# A nanobody against a nuclear transport factor 2 family protein

This site asks a binder to do two kinds of chemistry at once: cover exposed leucines and aromatic rings, and supply hydrogen-bond partners to the acids, amides and backbone groups beside them. The target is a nuclear transport factor 2 family protein from Cytophagales, possibly a single domain of it.

Target sequence: MSALAIQQTIETYINAYNNFDVEGMVAQLHPEIEFENVADGEITLSLKGLDAFKAQAQDATKYFTKREQKITQLTIVNNTAEAQLDYTAIVAIDLLNGLKAGDKLDLKGKSVFTFEDGKILKLQDYS

Starting nanobody: QVQLQESGGGLVQAGGSLRLSCAASGRTSRIVAIGWFRQAPGKEREFVATILGSGGTTYYTDSVKGRFTISRDNAKNTVYLQMNSLKPDDTAVYYCAAAVNVGVSFKSENGYHYWGQGTQVTVSS

Predicted complex (target, then binder):
């Protein structure tokens, strides 16, 4: 898979994410998708398969009124891409950690994409 | 990182009440939600209730709405599950769990990273 095709797939996925377009996100995924969220070196969420991913992605849209991932650097080696990201969001609900509806999140993160058969096979989000 | 300890389980007759407690310790500033799940013998663990905010957005599974109330004591890092009008079908091991990610489903066990050891609730007819 070419580096250009990898970059275009990632940009399509991120644009879908930013627009709350769950179907657009899922369209970029391999049927055997593995998703992990890693915070402070711990896997805090792990999902396998399109159905599990779609269900989680649909629920996640309920907790934000706005969200945006912005790629600040993209490195592609073979079938793996590492994206450095600025993440901003506005929360829609109060949370136990003290965040309140209307509060803004502004975070830096990293996403690692692994490709197979022209689709995202593994996605690891680091924060 | 985060430790959770349930208490308050026991044996109660149908129609009775129990209050479960979930005490959180460790890096509790990471916690975005605390939920209760239960597992009856031979069944999958199922969602019961969750609390998201100090003032407090709550969700309940349909079978417990109107009977169970989830609440939080902010000063003690403790979440409570008040269980009223208990039925034999409520018999299970009850687990509390903590979510540390905002973008997860708080009604699914997959959204919860830290788990307590469980407390048994037995409702006799």
């Amino acid at each position: 898979m070419s580096a250009l095709a990898i970059q275009q797939t990632i940009e399509t996925y991120i644009n879908a994410y930013n627009n709350f377009d769950v179907e657009g996100m899922v369209a970029q995924l391999h049927p055997e998708i593995e998703f992990e969220n890693v915070a402070d070196g711990e896997i805090t969420l792990s999902l396998k398969g399109l159905d599990a991913f779609k269900a989680q992605a649909q629920d996640a849209t309920k907790y934000f009124t706005k969200r945006e991932q912005k790629i600040t650097q993209l490195t592609i080696v073979n079938n793996t891409a590492e994206a450095q990201l600025d993440y901003t969001a506005i929360v829609a609900i109060d949370l136990l950690n003290g965040l309140k509806a209307g509060d803004k999140l502004d975070l830096k993160g990293k996403s690692v994409f692994t490709f197979e058969d022209g689709k995202i096979l593994k996605l690891q989000d680091y924060s | 990182q985060v430790q959770l300890q349930e208490s308050g389980g026991g044996l109660v007759q149908a129609g009775g009440s129990l209050r479960l407690s979930c005490a959180a310790s460790g890096r509790t500033s990471r916690i975005v939600a605390i939920g209760w799940f239960r597992q009856a013998p031979g069944k999958e663990r199922e969602f019961v209730a969750t609390i998201l905010g100090s003032g407090g957005t709550t969700y309940y599974t349909d079978s417990v709405k109107g009977r169970f109330t989830i609440s939080r004591d902010n000063a003690k890092n403790t979440v409570y599950l008040q269980m009223n009008s208990l039925k034999p079908d409520d018999t299970a091991v009850y687990y509390c769990a903590a979510a540390v990610n905002v973008g997860v489903s708080f009604k699914s066990e997959n959204g919860y990273h830290y788990w307590g050891q469980g407390t048994q609730v037995t409702v006799s007819s």

Structures and effects on binding all come from a predictive model, and none has been measured. Residues are numbered sequentially along each chain, without an antibody numbering scheme.

At the start, the nanobody's CDR1 and CDR2 meet the target loop around L96, while CDR3 spans the strand carrying E42 and the helix carrying Y63. Each variant is built on the current lead and compared with it.

## CDR3 at the target's strand and loops

The first substitution is H to R at position 113, where histidine hydrogen-bonds to target E42 and the I43 backbone and rests against T44. Predicted binding is reduced, and the model cannot place the variant reliably. Although arginine complements an acid, its broad guanidinium group may fit poorly against this strand.

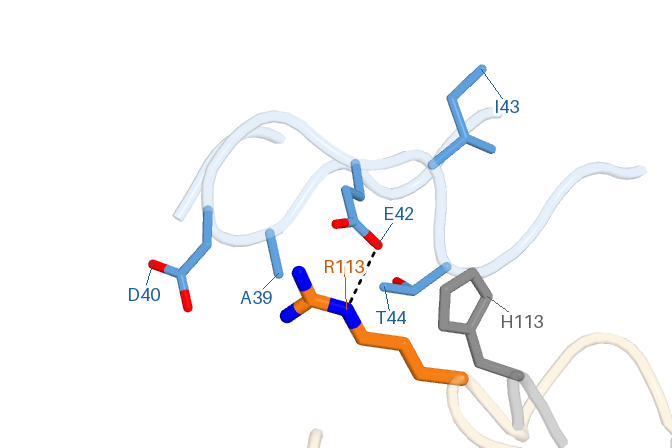
H to R at position 113 beside target E42, I43 and T44, with the old side chain gray, the new one orange and target residues blue. The close-ups each come from a single predicted structure, whose polar contacts are dashed; the description keeps to bonds found in a majority of the models.

V to N at position 102 replaces a valine nestled against target F64 and L95. The variant comes out behind in the prediction, with an uncertain binding mode. An amide among these nonpolar groups probably gives up water without finding new partners.

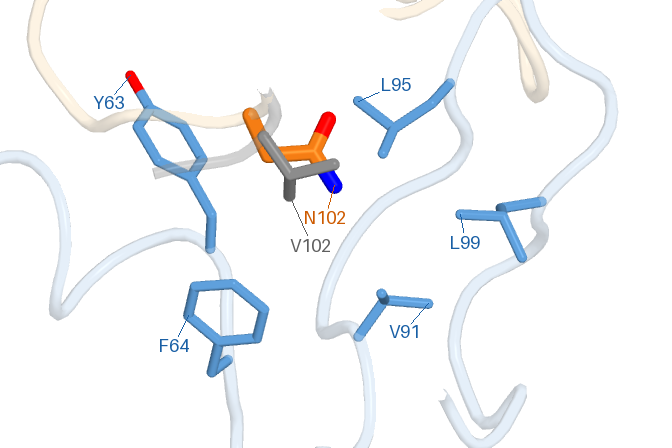
V to N at position 102, overlaid on the earlier pose, with target Y63, F64 and L95.

## CDR1 and CDR3 together

A to W at position 33 comes with H to K at position 113. The alanine only grazes target L96, while the histidine holds the E42 strand. By the model, this pair is less likely to bind, and no dependable complex emerges. Tryptophan may crowd its neighbors, but the two effects are not separated here.

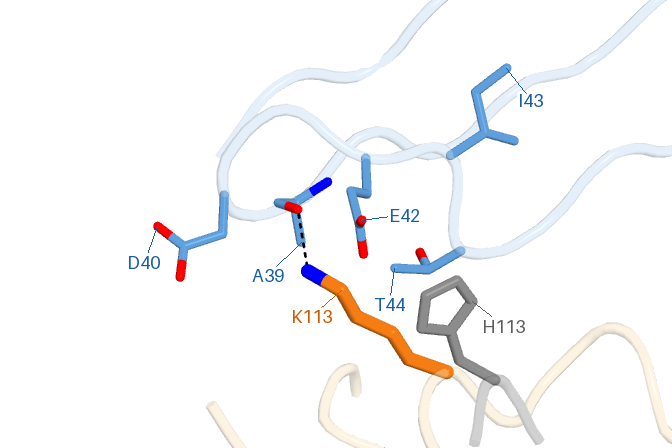
H to K at position 113 with target E42, I43 and T44.

Another variant combines A to I at position 33, near target L96, with F to Y at position 106, where phenylalanine lies against target Y63 and L95. Predicted binding is essentially unchanged. The isoleucine brushes target Y63 and L96, and the tyrosine only skims D59. Binder V102 and V104 pick up contacts with target Y63, while binder V32 and V104 lose packing elsewhere, so the shifts may cancel.

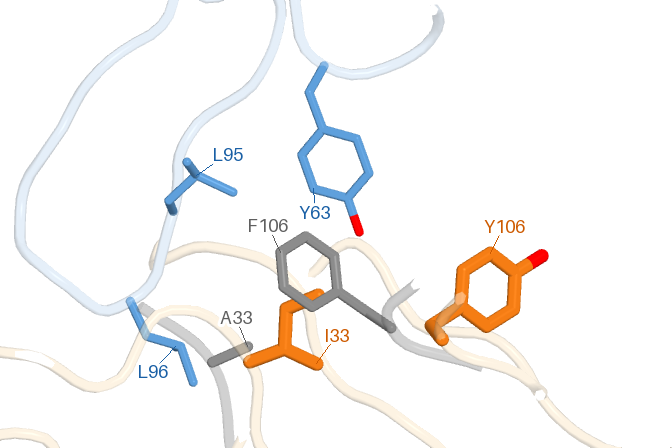
F to Y at position 106 and A to I at position 33, with target Y63, L95 and L96.

A to Y at position 33, again beside target L96, is paired with Y to N at position 114, whose tyrosine hydrogen-bonds to target E42. The result is a predicted loss, with no trustworthy pose. The new ring could be too bulky, or asparagine too short to reach the acid.

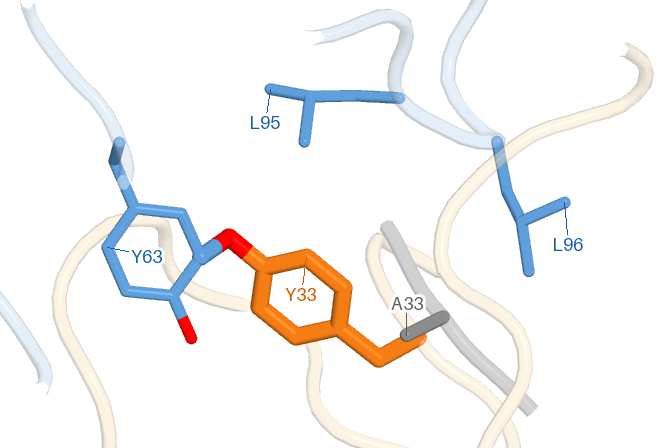
A to Y at position 33 with target Y63, L95 and L96.

## The target's helix and neighboring strands

In CDR2, Y to Q at position 59 replaces a ring in marginal contact with target Y63. The prediction stays about level. Glutamine forms a hydrogen bond to that tyrosine, apparently without net benefit, and the starting design remains the current lead.

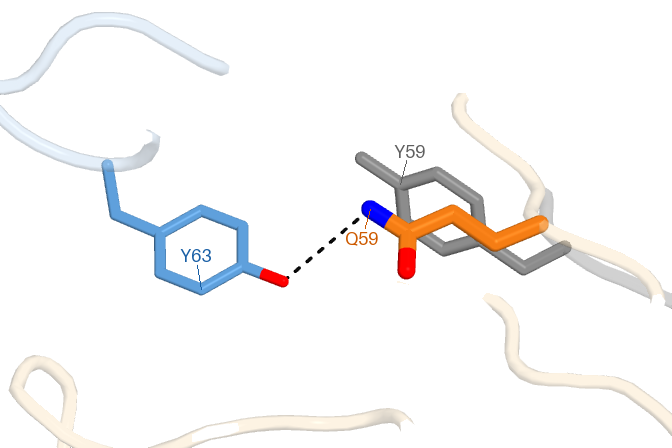
Y to Q at position 59 beside target Y63.

G to Q at position 103 adds a side chain where the binder's backbone hydrogen-bonds to target Q56. Predicted binding is weaker, and the placement becomes doubtful. The loop may need glycine's small size or its unusual backbone angles.

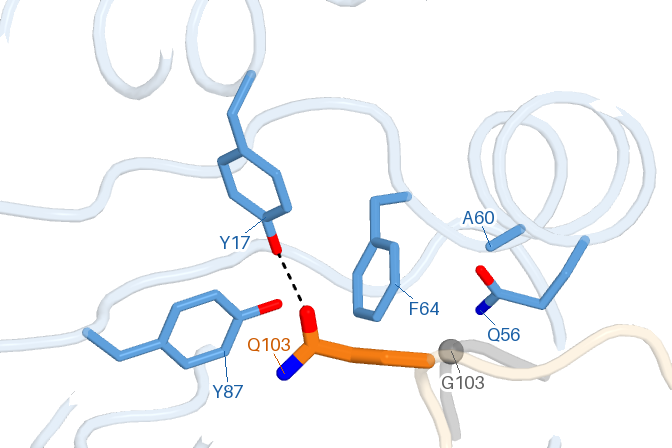
G to Q at position 103 with target Q56, A60 and F64.

N to P at position 110 alters a residue resting on target L47. This variant comes out ahead in the prediction and becomes the current lead. Proline keeps the contact, although binder H113 loses its hydrogen bond to target E42. A nonpolar ring plausibly suits leucine better than an amide does, and it may also stiffen CDR3.

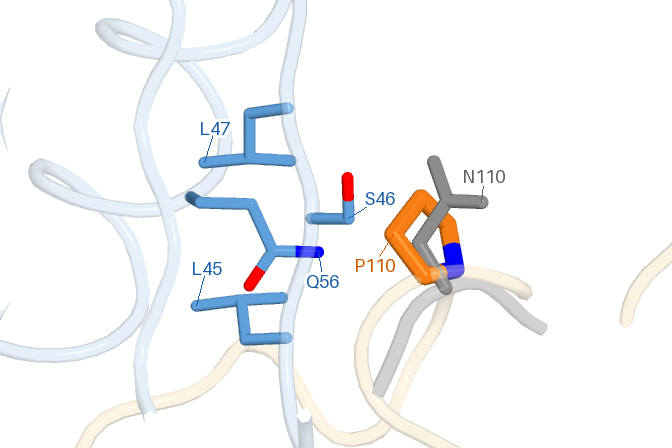
N to P at position 110 with target L45, S46 and L47.

Y to Q at position 59 is tested with that proline present, the tyrosine still grazing target Y63. Predicted binding hardly moves, and the substitution is set aside. This time glutamine also just brushes the target ring. Binder R27 loses its salt bridge to target D40, and binder L52 its packing against target L95, at no evident net cost.

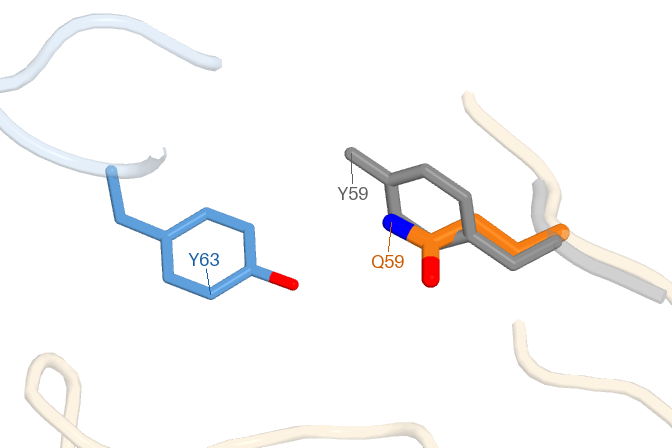
Y to Q at position 59 near target Y63.

F to Y at position 106 now appears alone, changing the ring that contacts target Y63 and L95. Predicted binding is improved, and the tyrosine is carried forward. It stays against target Y63 but leaves L95. Binder N101 regains a hydrogen bond to the target's T44 backbone, and binder V104 eases away from target L45. The hydroxyl has no clear partner, so the contacts do not readily explain the gain. The earlier neutral pairing suggests that context matters.

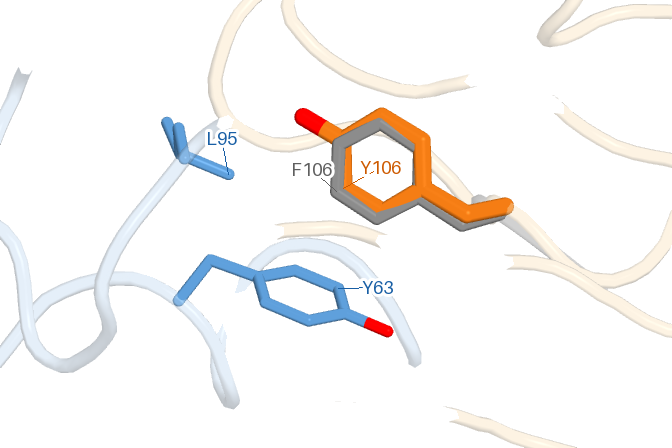
F to Y at position 106 with target Y63 and L95.

V to G at position 104 removes a side chain lightly touching target L45, Q56 and Y63. The model rates this variant less likely to bind. Glycine loses the touch on L45, though binder G103 recovers its backbone hydrogen bond to target Q56. Valine may help by filling space or restraining a loop that adjacent glycines would loosen.

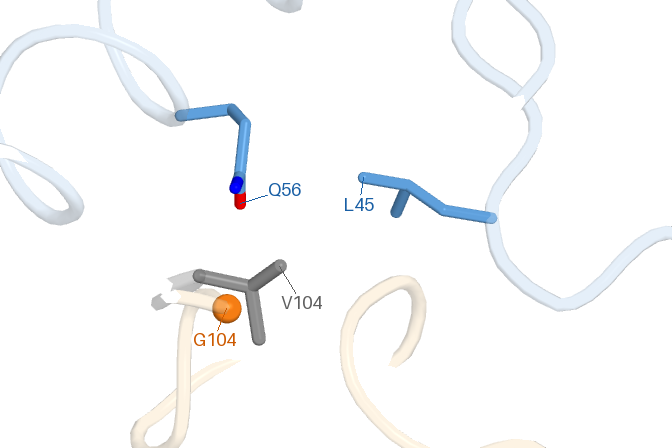
V to G at position 104 with target L45 and Q56.

Y to Q at position 59 is applied to the current lead carrying P110 and Y106, where the old ring still only skims target Y63. Here it gives a predicted gain and is kept. Glutamine hydrogen-bonds to target Y63, but it also did so in a neutral variant, so that bond is an incomplete explanation. Binder Y106, against the same target ring, may make the arrangement more favorable.

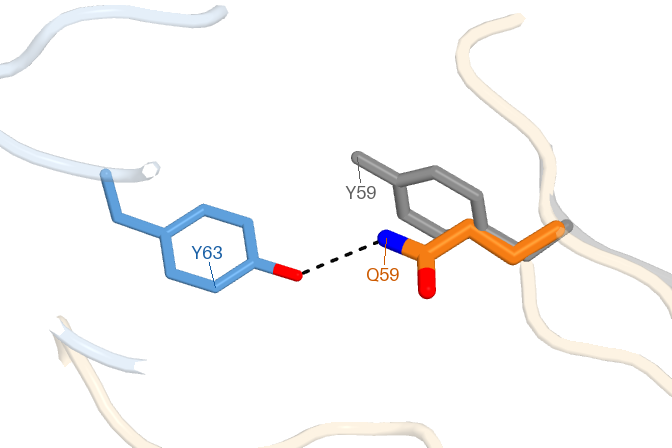
Y to Q at position 59 with target Y63.

V to K at position 104 is combined with S to L at position 108. The valine sits loosely among target L45, Q56, A60 and Y63, and the serine hydrogen-bonds to Q56. Predicted binding is far weaker, and the model finds no convincing arrangement. Lysine may bring charge into a partly nonpolar space, while leucine cannot make serine's bond; either could be responsible.

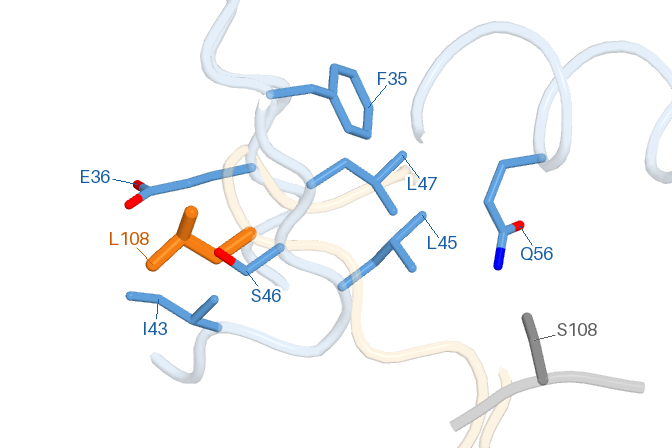
S to L at position 108, overlaid on the earlier pose, with target L45, L47 and Q56.

S to R at position 105 accompanies Y to R at position 114. The serine hydrogen-bonds to target D59 and, through its backbone, to Q56, while the tyrosine bonds to target E42. A large predicted loss follows, leaving the pose unresolved. Both arginines replace partners of acids, which suggests that opposite charge does not make up for altered geometry, though their separate effects are unknown.

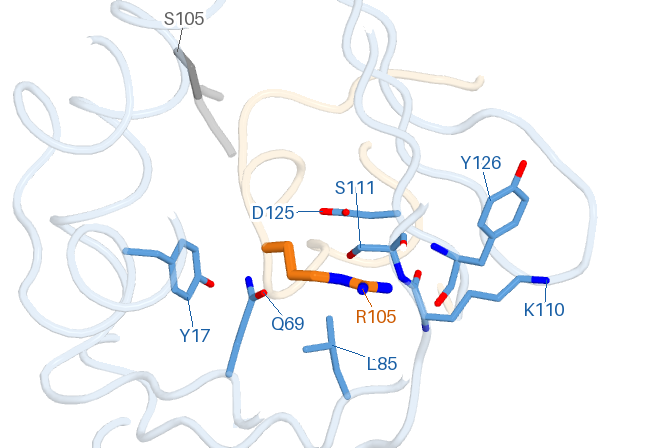
S to R at position 105, overlaid on the earlier pose, with target Y17, Q69 and D125.

## The leucine loop and the acidic strand

I to L at position 51 and S to D at position 54 change CDR2 residues that graze target L96, the serine also skimming target K100. The pair comes out ahead in the prediction, and both substitutions join the current lead. Leucine now packs against target L96, while aspartate only brushes it and forms no salt bridge to K100. Closer nonpolar packing is a plausible cause, but neither substitution is tested alone.

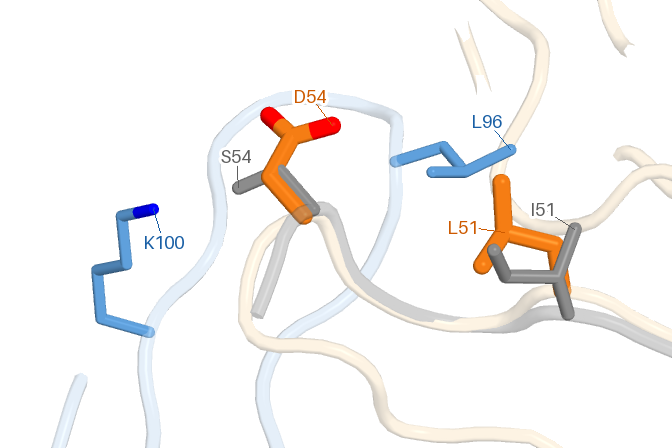
S to D at position 54 and I to L at position 51, with target L96 and K100.

H to K at position 113 is now made alone, with histidine again bonded to target E42 and the I43 backbone and lying against T44. Predicted binding is about the same, so histidine stays. Lysine retains only the backbone bond, while binder Q1 picks up target E42, perhaps compensating. This tolerance casts suspicion on tryptophan in the earlier pairing, although the background differs.

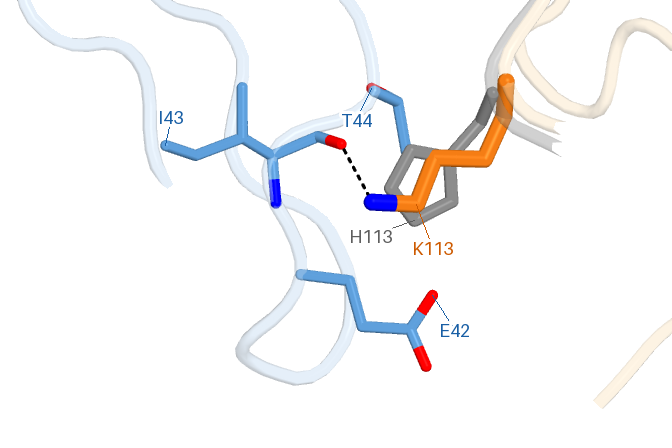
H to K at position 113 beside target E42, I43 and T44.

A to Y at position 33 is joined by L to W at position 52. The alanine lies just within reach of target L96; the leucine contacts target I93 and L95 and pairs backbone to backbone with L96. The variant falls far behind in the prediction and cannot be positioned with confidence. The added rings may obstruct the close approach that backbone pairing requires.

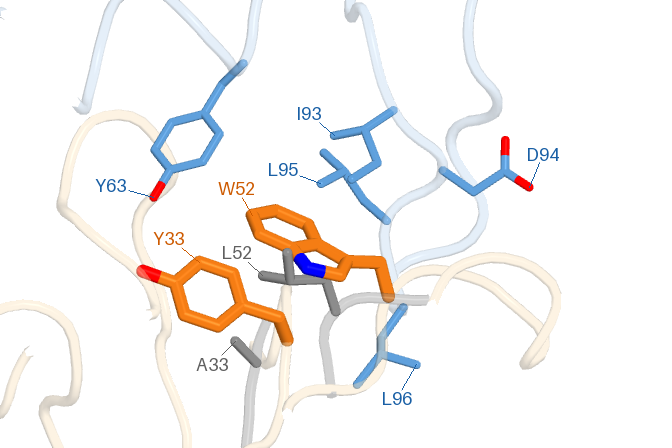
L to W at position 52 and A to Y at position 33, with target I93, L95 and L96.

## What the target wants from a binder

The best design carries L51, D54, Q59, Y106 and P110. Its interface is modelled with confidence, and its predicted binding is far stronger than that of the starting nanobody.

Final nanobody: QVQLQESGGGLVQAGGSLRLSCAASGRTSRIVAIGWFRQAPGKEREFVATLLGDGGTTQYTDSVKGRFTISRDNAKNTVYLQMNSLKPDDTAVYYCAAAVNVGVSYKSEPGYHYWGQGTQVTVSS

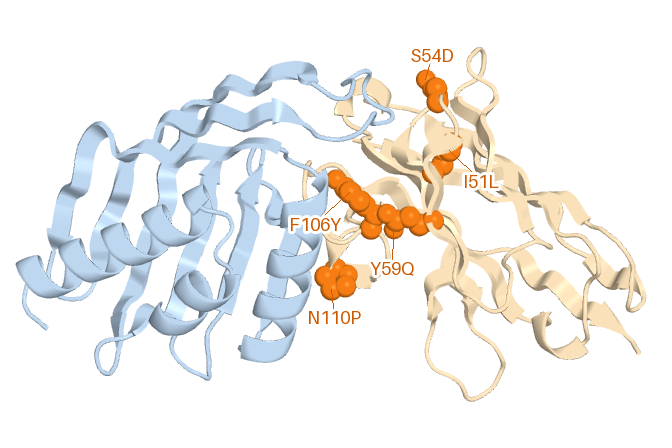
The whole final complex, with the target pale blue, the binder pale orange and side chains that differ from the start as orange spheres.

At the target's L95–N97 loop, the predictions favor backbone pairing through binder positions 31, 32 and 52, supported by aliphatic side chains at 32, 34, 51 and 52. Binder 102 suits a compact nonpolar residue against target F64 and L95. Along the target's strands, the favored design has binder N101 bonding to N37 and T44, binder R30, H113 and Y114 surrounding E42, and proline at 110 against L47. On the helix, small hydroxyl residues at binder 105 and 108 engage target D59 and Q56, while binder Q59 and Y106 meet target Y63, with benefits that depend on the background.

The predictions argue against asparagine at binder 102, glutamine in place of G103, glycine at 104 and arginine at 113, although lysine is tolerated there. Large aromatics at 33 or 52, lysine at 104, leucine at 108, arginine at 105 and replacement of Y114 also warrant caution, but the evidence against them comes only from paired substitutions.